The target is a polyketide cyclase from Actinomycetes, and the binder is a 114-residue nanobody. Every structure and binding outcome here is a computed prediction, with nothing measured in the lab.

Target sequence: MPTVRRTVTTTAPPTRVLPYLLDFENAVEWDAGTVTCELLSGDGSPGTVWHNVSKFAGRTVDLDYTLESVADHGFVIVGRNETTTSRDTITVSPDGAGSSVDYTAEFSFTGLGRWLWPVAMPLLSKLGNDTARTLKSALDRL

Starting nanobody: QVQLQESGGGLVQAGGSLRLSCAASGSTIRNKAVGWYRQAPGKQREFVAISYSVVALYAGSVKGRFTISRDNAKNTVYLQMNSLEPEDTAVYYCNVRRGLVDYWGQGTQVTVSA

Predicted structure:
């Protein structure tokens, strides 16, 4: 089960960071590779769904992200299509006047993807590094 | 473009209560974070409270006394302010953030007398 984990620090306080990340349409600004991310249904509470269109390895990938849970310090959101599930756990903690954001993505694949995901791991790792950079840039602008 | 109009400010004695309203137009707030900030004379604008869906976050100085709530059908956010203190005196601003862009209202004055 491939996992990408990154921690980002920012000058923005948790009271700005958590609501920004919970509004998953904002992923277009911080999530490397995301082209669009638009609300399909819901009001931002658990069960809300966004349709995400991303580029990965030169290909377009569509996922529907469902907000699974929300806590005072973070949330879990699950992206799914016919071949891929991404379970993303985001935690926002105070760091002085700013915040520390822990982003963990756990991927699962169906079919041949169960066998072949190690070949994509360098690209997933690069995506994780790129996302950490763009996430920090976006959060520091909050 | 989002437009925000605050109302409900005024003069109140210490220990009293006020309810502020922020009506949004030009865009829905249903799936957006809306918050309250305040600015006392000679001070920087400071965070008071923010609402996003089921999440409500507060500055430590107002926690337990202030409650933020929303009515998505009316496109409006409220700030119930109880147990007011003279230190709460400020212009209160409504804020909505869309992506990395902040939209602000014109503010409503709250004055708390001893």
């Amino acid at each position: 089960m491939p996992t990408v984990r990154r921690t980002v620090t920012t000058t923005a306080p948790p009271t700005r960071v958590l609501p920004y990340l919970l509004d998953f349409e904002n992923a277009v600004e911080w999530d490397a590779g995301t082209v669009t991310c638009e609300l399909l249904s819901g009001d931002g509470s658990p069960g809300t769904v966004w349709h995400n269109v991303s580029k990965f390895a030169g290909r377009t990938v569509d996922l529907d992200y469902t907000l699974e849970s929300v806590a005072d310090h973070g949330f879990v959101i699950v992206g799914r299509n016919e071949t891929t599930t991404s379970r993303d756990t985001i935690t926002v903690s105070p760091d002085g006047a700013g915040s520390s954001v822990d982003y963990t993505a756990e991927f699962s694949f169906t079919g041949l993807g169960r066998w072949l995901w190690p070949v994509a791991m360098p690209l997933l790792s690069k995506l994780g590094n790129d996302t950490a950079r763009t996430l920090k840039s976006a959060l520091d602008r909050l | 473009q989002v437009q925000l109009q605050e109302s409900g400010g005024g003069l109140v004695q210490a220990g009293g209560s006020l309810r502020l309203s922020c009506a949004a137009s030009g865009s829905t707030i249903r799936n957006k974070a809306v918050g309250w900030y305040r600015q006392a004379p000679g001070k920087q604008r400071e965070f008071v409270a923010i609402s996003y869906s089921v999440v409500a976050l507060y500055a430590g100085s107002v926690k337990g006394r202030f409650t933020i709530s929303r009515d998505n059908a009316k496109n409006t956010v409220y700030l119930q302010m109880n147990s007011l203190e003279p230190e709460d005196t400020a212009v209160y601003y409504c804020n909505v953030r869309r992506g990395l862009v902040d939209y602000w209202g014109q503010g409503t004055q709250v004055t708390v007398s001893a």

Numbering runs sequentially along each chain, without an antibody scheme. The site includes a helical stretch of the target from T15 to E29, a loop from G42 to P46, and the chain's end around R141 and L142. The nanobody's CDR1 lies near target D23 and L39, CDR2 near P19, L22 and the loop, and CDR3 near R16, Y20 and L142. The starting nanobody is our first working design.

## Glutamine at 95

Does the N95→Q variant bind more tightly or more loosely? Neither: it is predicted to bind about as well. This CDR3 residue only grazes target R16, and the longer amide does the same. The working design keeps N95.

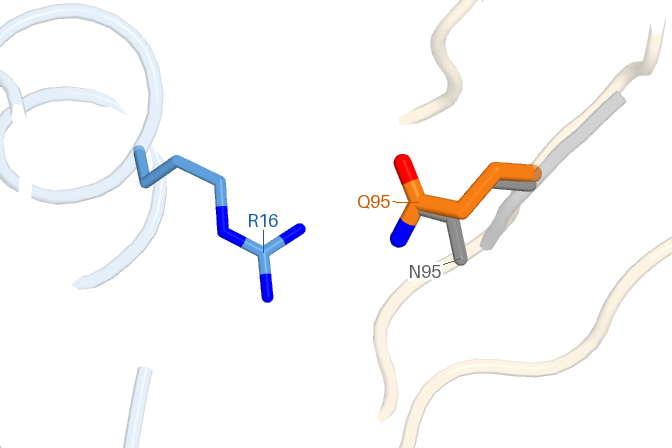
N95→Q beside target R16, with the old side chain in gray, the new one in orange and the target in blue. Each close-up shows one of several predicted models, with close polar atoms joined by dashes; the discussion ignores those that don't recur across predictions.

## Swaps at 31, 52 and 100

Is the binder improved by N31→S, Y52→K and L100→W together? It appears not; predicted binding is far worse. Originally, N31 touches target L39, Y52 lies against L22, D23 and G44, and L100 nestles among Y20, E29, R141 and L142. The variant cannot be placed reliably on the target, so there are no new contacts to read, and no single swap takes the blame.

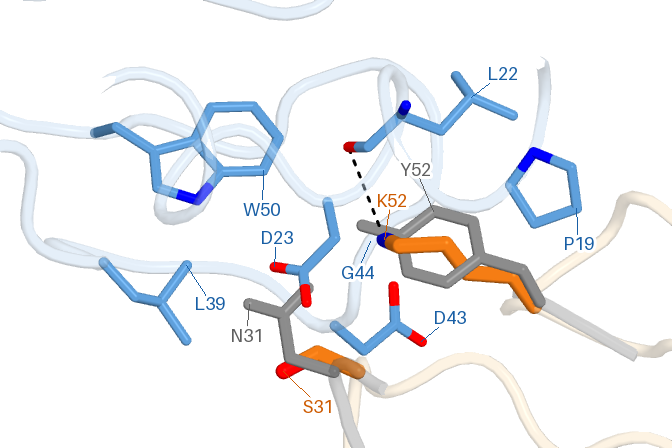
Y52→K and N31→S near target L22, D23, L39 and G44.

## Lysine at 100

L100→K: keep or toss? Toss, since modelled binding worsens. Lysine holds on to target E29 but gives up Y20 and L142, and it puts a positive charge near R141. Binder G99 also loses its backbone hydrogen bond to target N26. Lost hydrophobic packing and charge repulsion probably both contribute.

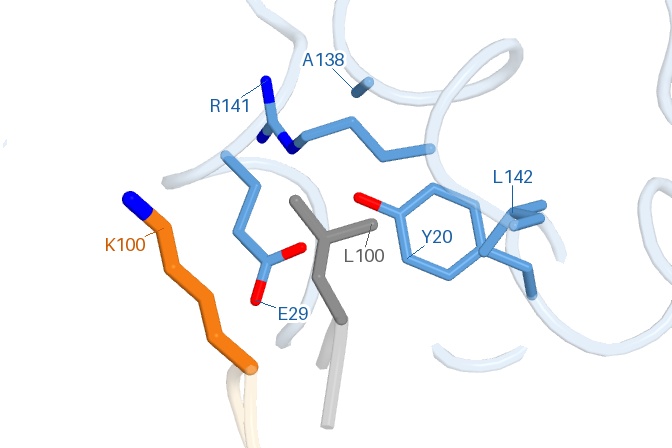
L100→K among target Y20, E29, R141 and L142.

## Leucine at 53

Should we expect S53→L to boost binding? No, expect a steep decline. In CDR2, S53 hydrogen-bonds to the backbone of target G44 and S45. With leucine, no trustworthy bound arrangement emerges, which suggests that a larger side chain fits poorly against this loop.

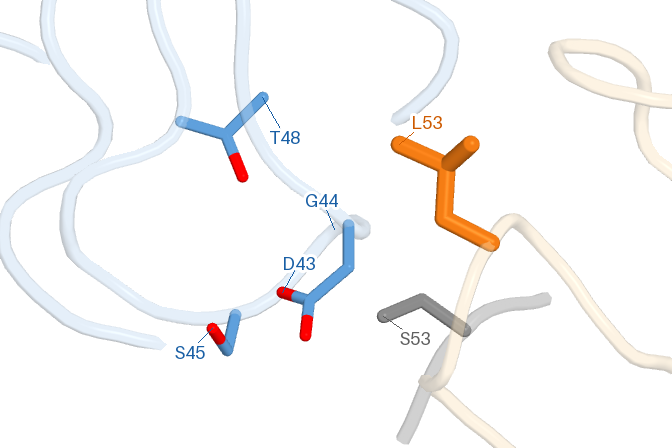
S53→L beside target D43, G44 and S45.

## Tryptophan at 52

Does binding get worse or better with Y52→W? Worse, the prediction says. Tyrosine hydrogen-bonds to the backbone of target L22 and touches D23 and G44. Tryptophan rests on L18, P19 and L22 without that bond. New contacts form elsewhere, but binder S53 and Y37 lose hydrogen bonds to target S45 and R16, respectively. The bigger ring may shift how CDR2 sits.

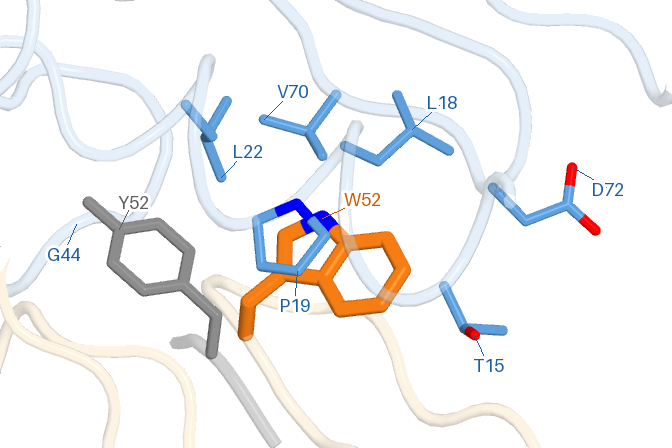
Y52→W with target L18, P19, L22 and G44.

## Tyrosine at 100

Is L100→Y harmful to binding? Yes, it is predicted to be. The ring reaches target E29, A138 and R141 but loses leucine's contacts with Y20 and L142. CDR3's backbone hydrogen bonds to target E29 and N26 go too. Like lysine, tyrosine seems unable to match the fit of a compact, branched hydrophobe.

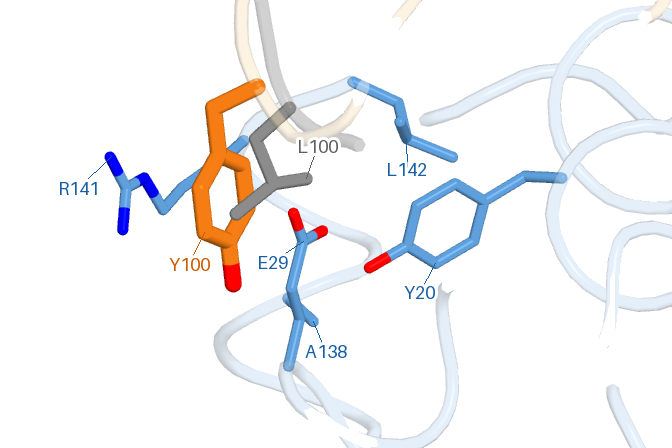
L100→Y among target Y20, E29, A138, R141 and L142.

## Tryptophan at 54

Does V54→W bind more tightly or more loosely than the working design? More loosely, as modelled. Valine only brushes target S45 and P46, while tryptophan leans on S45 and V70. Meanwhile, binder Y37 and Y52 lose their hydrogen bonds to the target, and F47 leaves target T15. Making room for the ring may cost more than it gains.

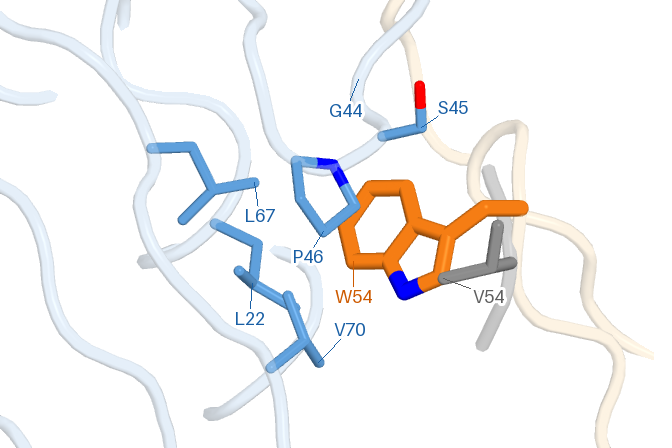
V54→W near target S45, P46 and V70.

## Tyrosine at 50

Does I50→Y improve the binder? Apparently not; computed binding worsens. Isoleucine sits against target P19, and tyrosine covers both P19 and T15. However, binder L57 loses its hold on those same residues, so the ring seems to displace a neighbour that already does the job.

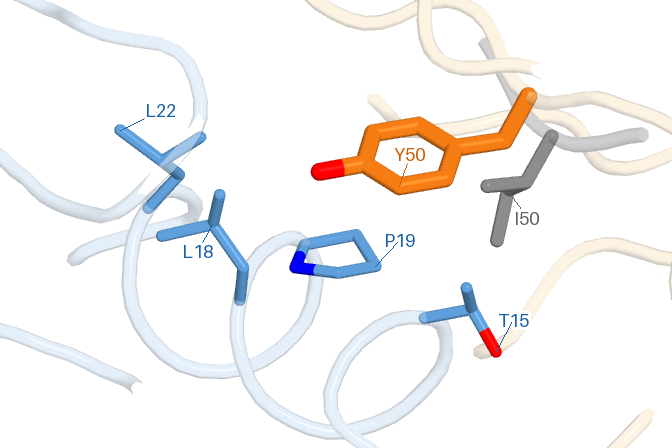
I50→Y beside target T15 and P19.

## Glutamine at 53

Is S53→Q one to keep or toss? Toss: predicted binding falls sharply. Glutamine lies against target D43 and G44 without serine's hydrogen bonds to the loop backbone, and binder R97 loses touch with target L142. With a polar replacement faring badly just as leucine does, size looks like the shared problem.

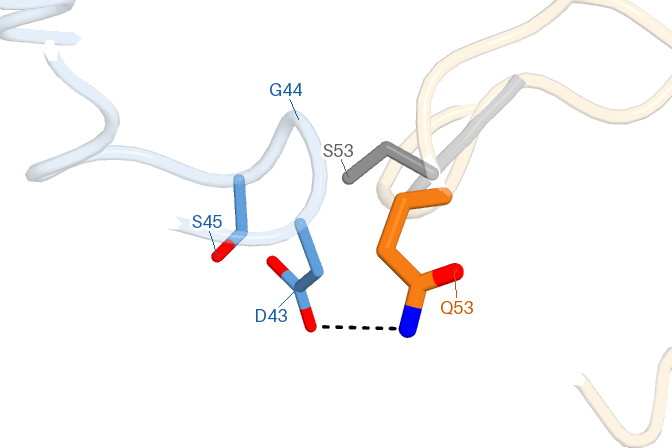
S53→Q beside target D43, G44 and S45.

## Swaps at 33, 100 and 102

Should A33→V, L100→K and D102→Y together strengthen binding? No, a large decline is expected, and the complex has no dependable modelled arrangement. A33 originally just skims target P19. The other swaps remove leucine's packing and D102's salt bridge to target R16. L100→K is already unfavourable alone, but the other swaps' effects cannot be separated.

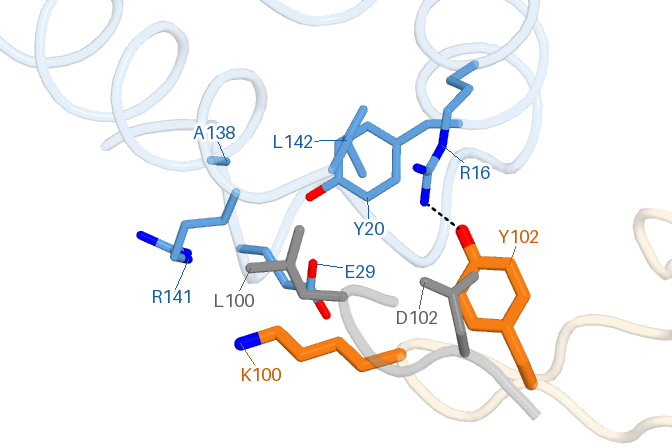
L100→K and D102→Y with target R16, Y20, E29 and L142.

## Valine at 31

Does binding weaken or strengthen with N31→V? It strengthens, by the prediction. Asparagine touches only target L39, whereas valine also fits against D23, D43 and G44, and binder V54 settles onto target S45. This broader packing plausibly outweighs losing the hydrogen bonds from binder Y37 and Y52, along with F47's contact with target T15. V31 joins the working design.

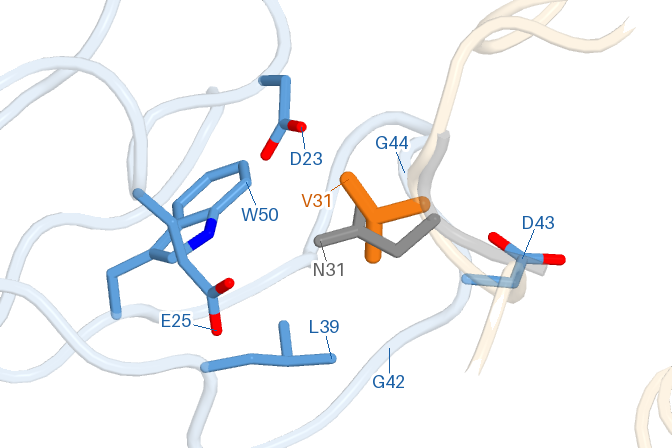
N31→V among target D23, L39, D43 and G44.

## Swaps at 54, 99 and 100

Do V54→I, G99→Q and L100→A together harm binding? Yes, severely in the prediction. Position 54 loses its contacts with target S45 and V70, and the backbone hydrogen bond from position 99 moves from target N26 to E29. A100 also bonds to E29 through its backbone, but lacks leucine's packing against Y20, R141 and L142. That loss is a reasonable suspect, though this design does not isolate it.

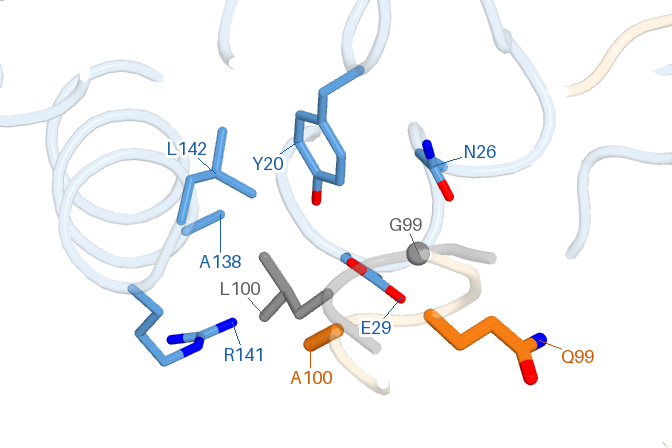
L100→A and G99→Q near target Y20, N26, E29 and L142.

## Glycine at 53

Does S53→G tighten or loosen binding? It is predicted to loosen it. In the working design, serine hydrogen-bonds to the backbone of target G44, which glycine hardly reaches. Removing the side chain apparently sacrifices that bond with nothing in return.

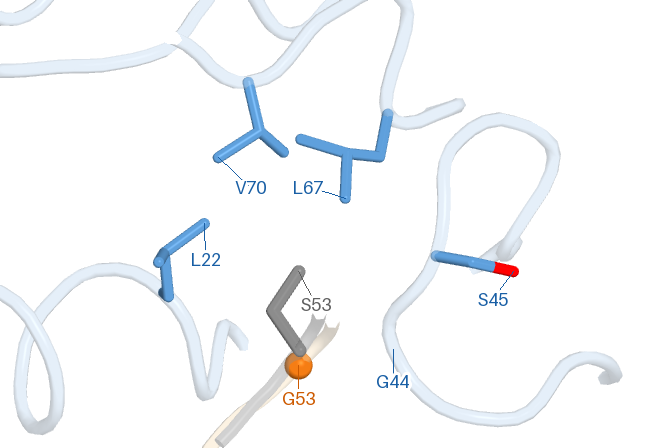
S53→G near target L22, G44 and S45.

## Methionine at 97

Is the binder improved by R97→M? It appears so; predicted binding strengthens. Arginine holds its positive charge close to target R16. Neutral methionine instead packs against R16 and Y20, probably trading repulsion for useful nonpolar contact. The working design now carries V31 and M97.

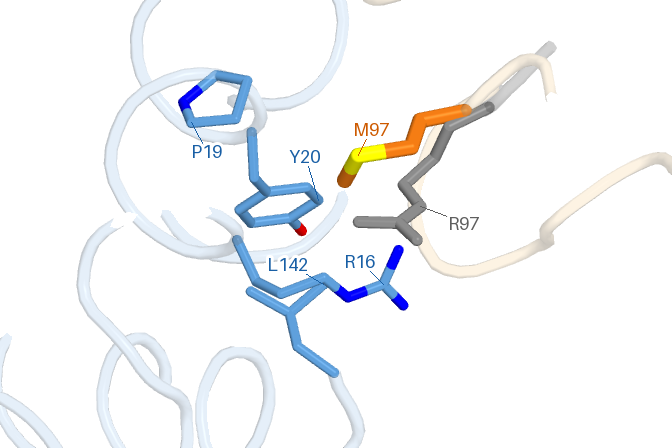
R97→M beside target R16 and Y20.

## Glycine at 53 alongside M97

With M97 in place, do we keep or toss S53→G? Toss; computed binding worsens again. The hydrogen bond to target G44 disappears, leaving glycine in faint contact with L22, D43 and G44. Binder A33 gains a contact with target P19, which seems too little to compensate.

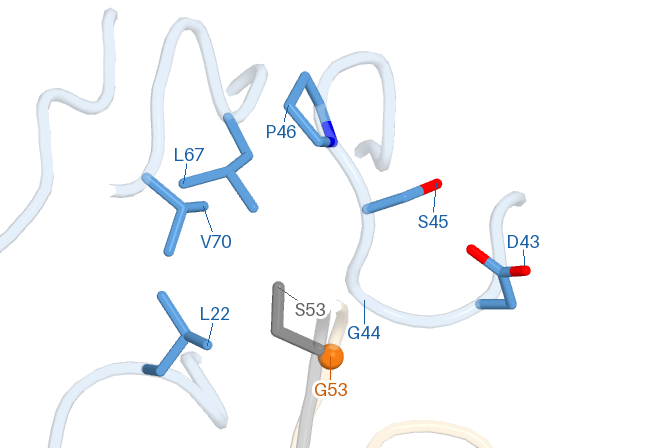
S53→G near target L22, D43 and G44.

## Swaps at 31, 53 and 101

Should we expect a boost from V31→N, S53→G and V101→R together? Yes, stronger binding is predicted, and all three enter the working design.

The contacts do not readily explain why. N31 returns to touching only target L39, G53 gives up the bond to G44, and position 101 has no steady target contact before or after. Binder Y52 shifts from target L18 and P19 to D23 and G44, while F47 regains T15. Arginine might suit the site's acidic residues at a distance, but no swap can be credited individually.

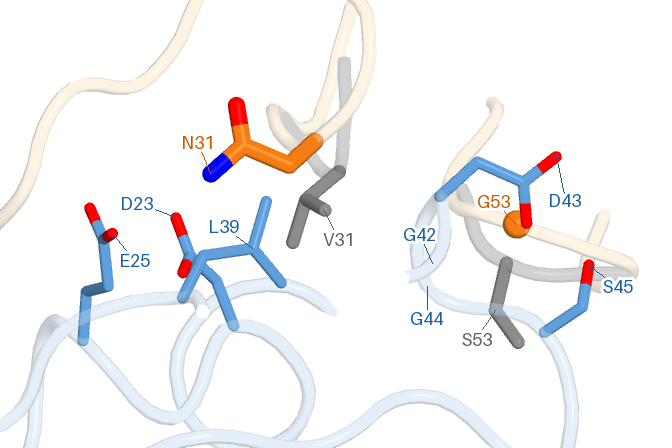
V31→N and S53→G with target D23, L39, D43 and G44.

## Asparagine at 53

With G53→N, does binding slip or improve? It slips a long way, according to the prediction. Glycine only skims target D43, G44 and S45. Asparagine presses against them and hydrogen-bonds to the backbone of D43 and G44, while binder V54 loses target P46. The added contacts do not explain the drop, though crowding would fit the leucine and glutamine results. G53 stays.

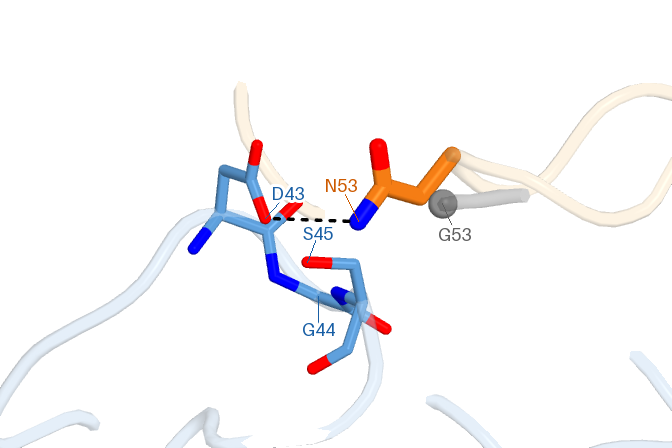
G53→N beside target D43, G44 and S45.

## The resulting nanobody and its lessons

The best design overall carries S53→G, R97→M and V101→R, with position 31 back at asparagine. It is predicted to bind far better than the start, with a confidently modelled interface.

Final sequence: QVQLQESGGGLVQAGGSLRLSCAASGSTIRNKAVGWYRQAPGKQREFVAISYGVVALYAGSVKGRFTISRDNAKNTVYLQMNSLEPEDTAVYYCNVMRGLRDYWGQGTQVTVSA

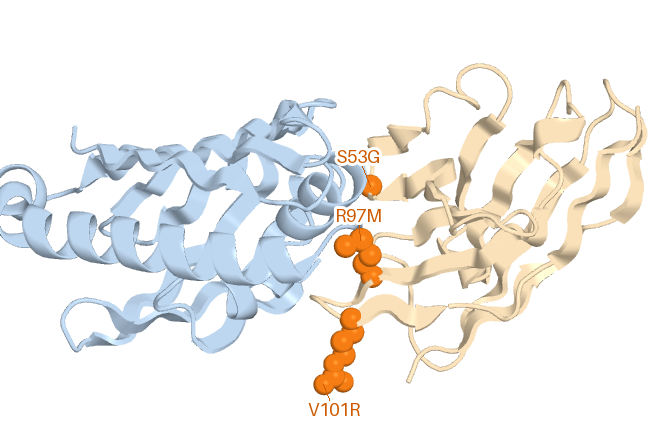
The final complex, with the target in pale blue, the binder in pale orange and side chains that differ from the start as orange spheres.

In CDR3, the predictions favour nonpolar side chains facing target Y20: leucine at 100, which also reaches L142, and methionine at 97. Positive charge at these positions is disfavoured, probably because target R141 and R16 are close. Opposite charges pair up instead, binder D102 with target R16 and binder K32 with target D23 and E25, while the CDR3 backbone hydrogen-bonds to N26 and E29.

In CDR2, they favour isoleucine at 50 over target P19, tyrosine at 52 bonding to the backbone of L22, and valine at 54 beside the loop. They also favour a small residue at 53: serine beats glycine as a lone swap, although glycine appears in the best combination. Likewise, valine at 31 in CDR1 helps alone but is absent from that combination.

Above all, the predictions argue against added bulk: bigger aromatics at 50, 52, 54 or 100, and side chains larger than serine at 53, even when they make new contacts.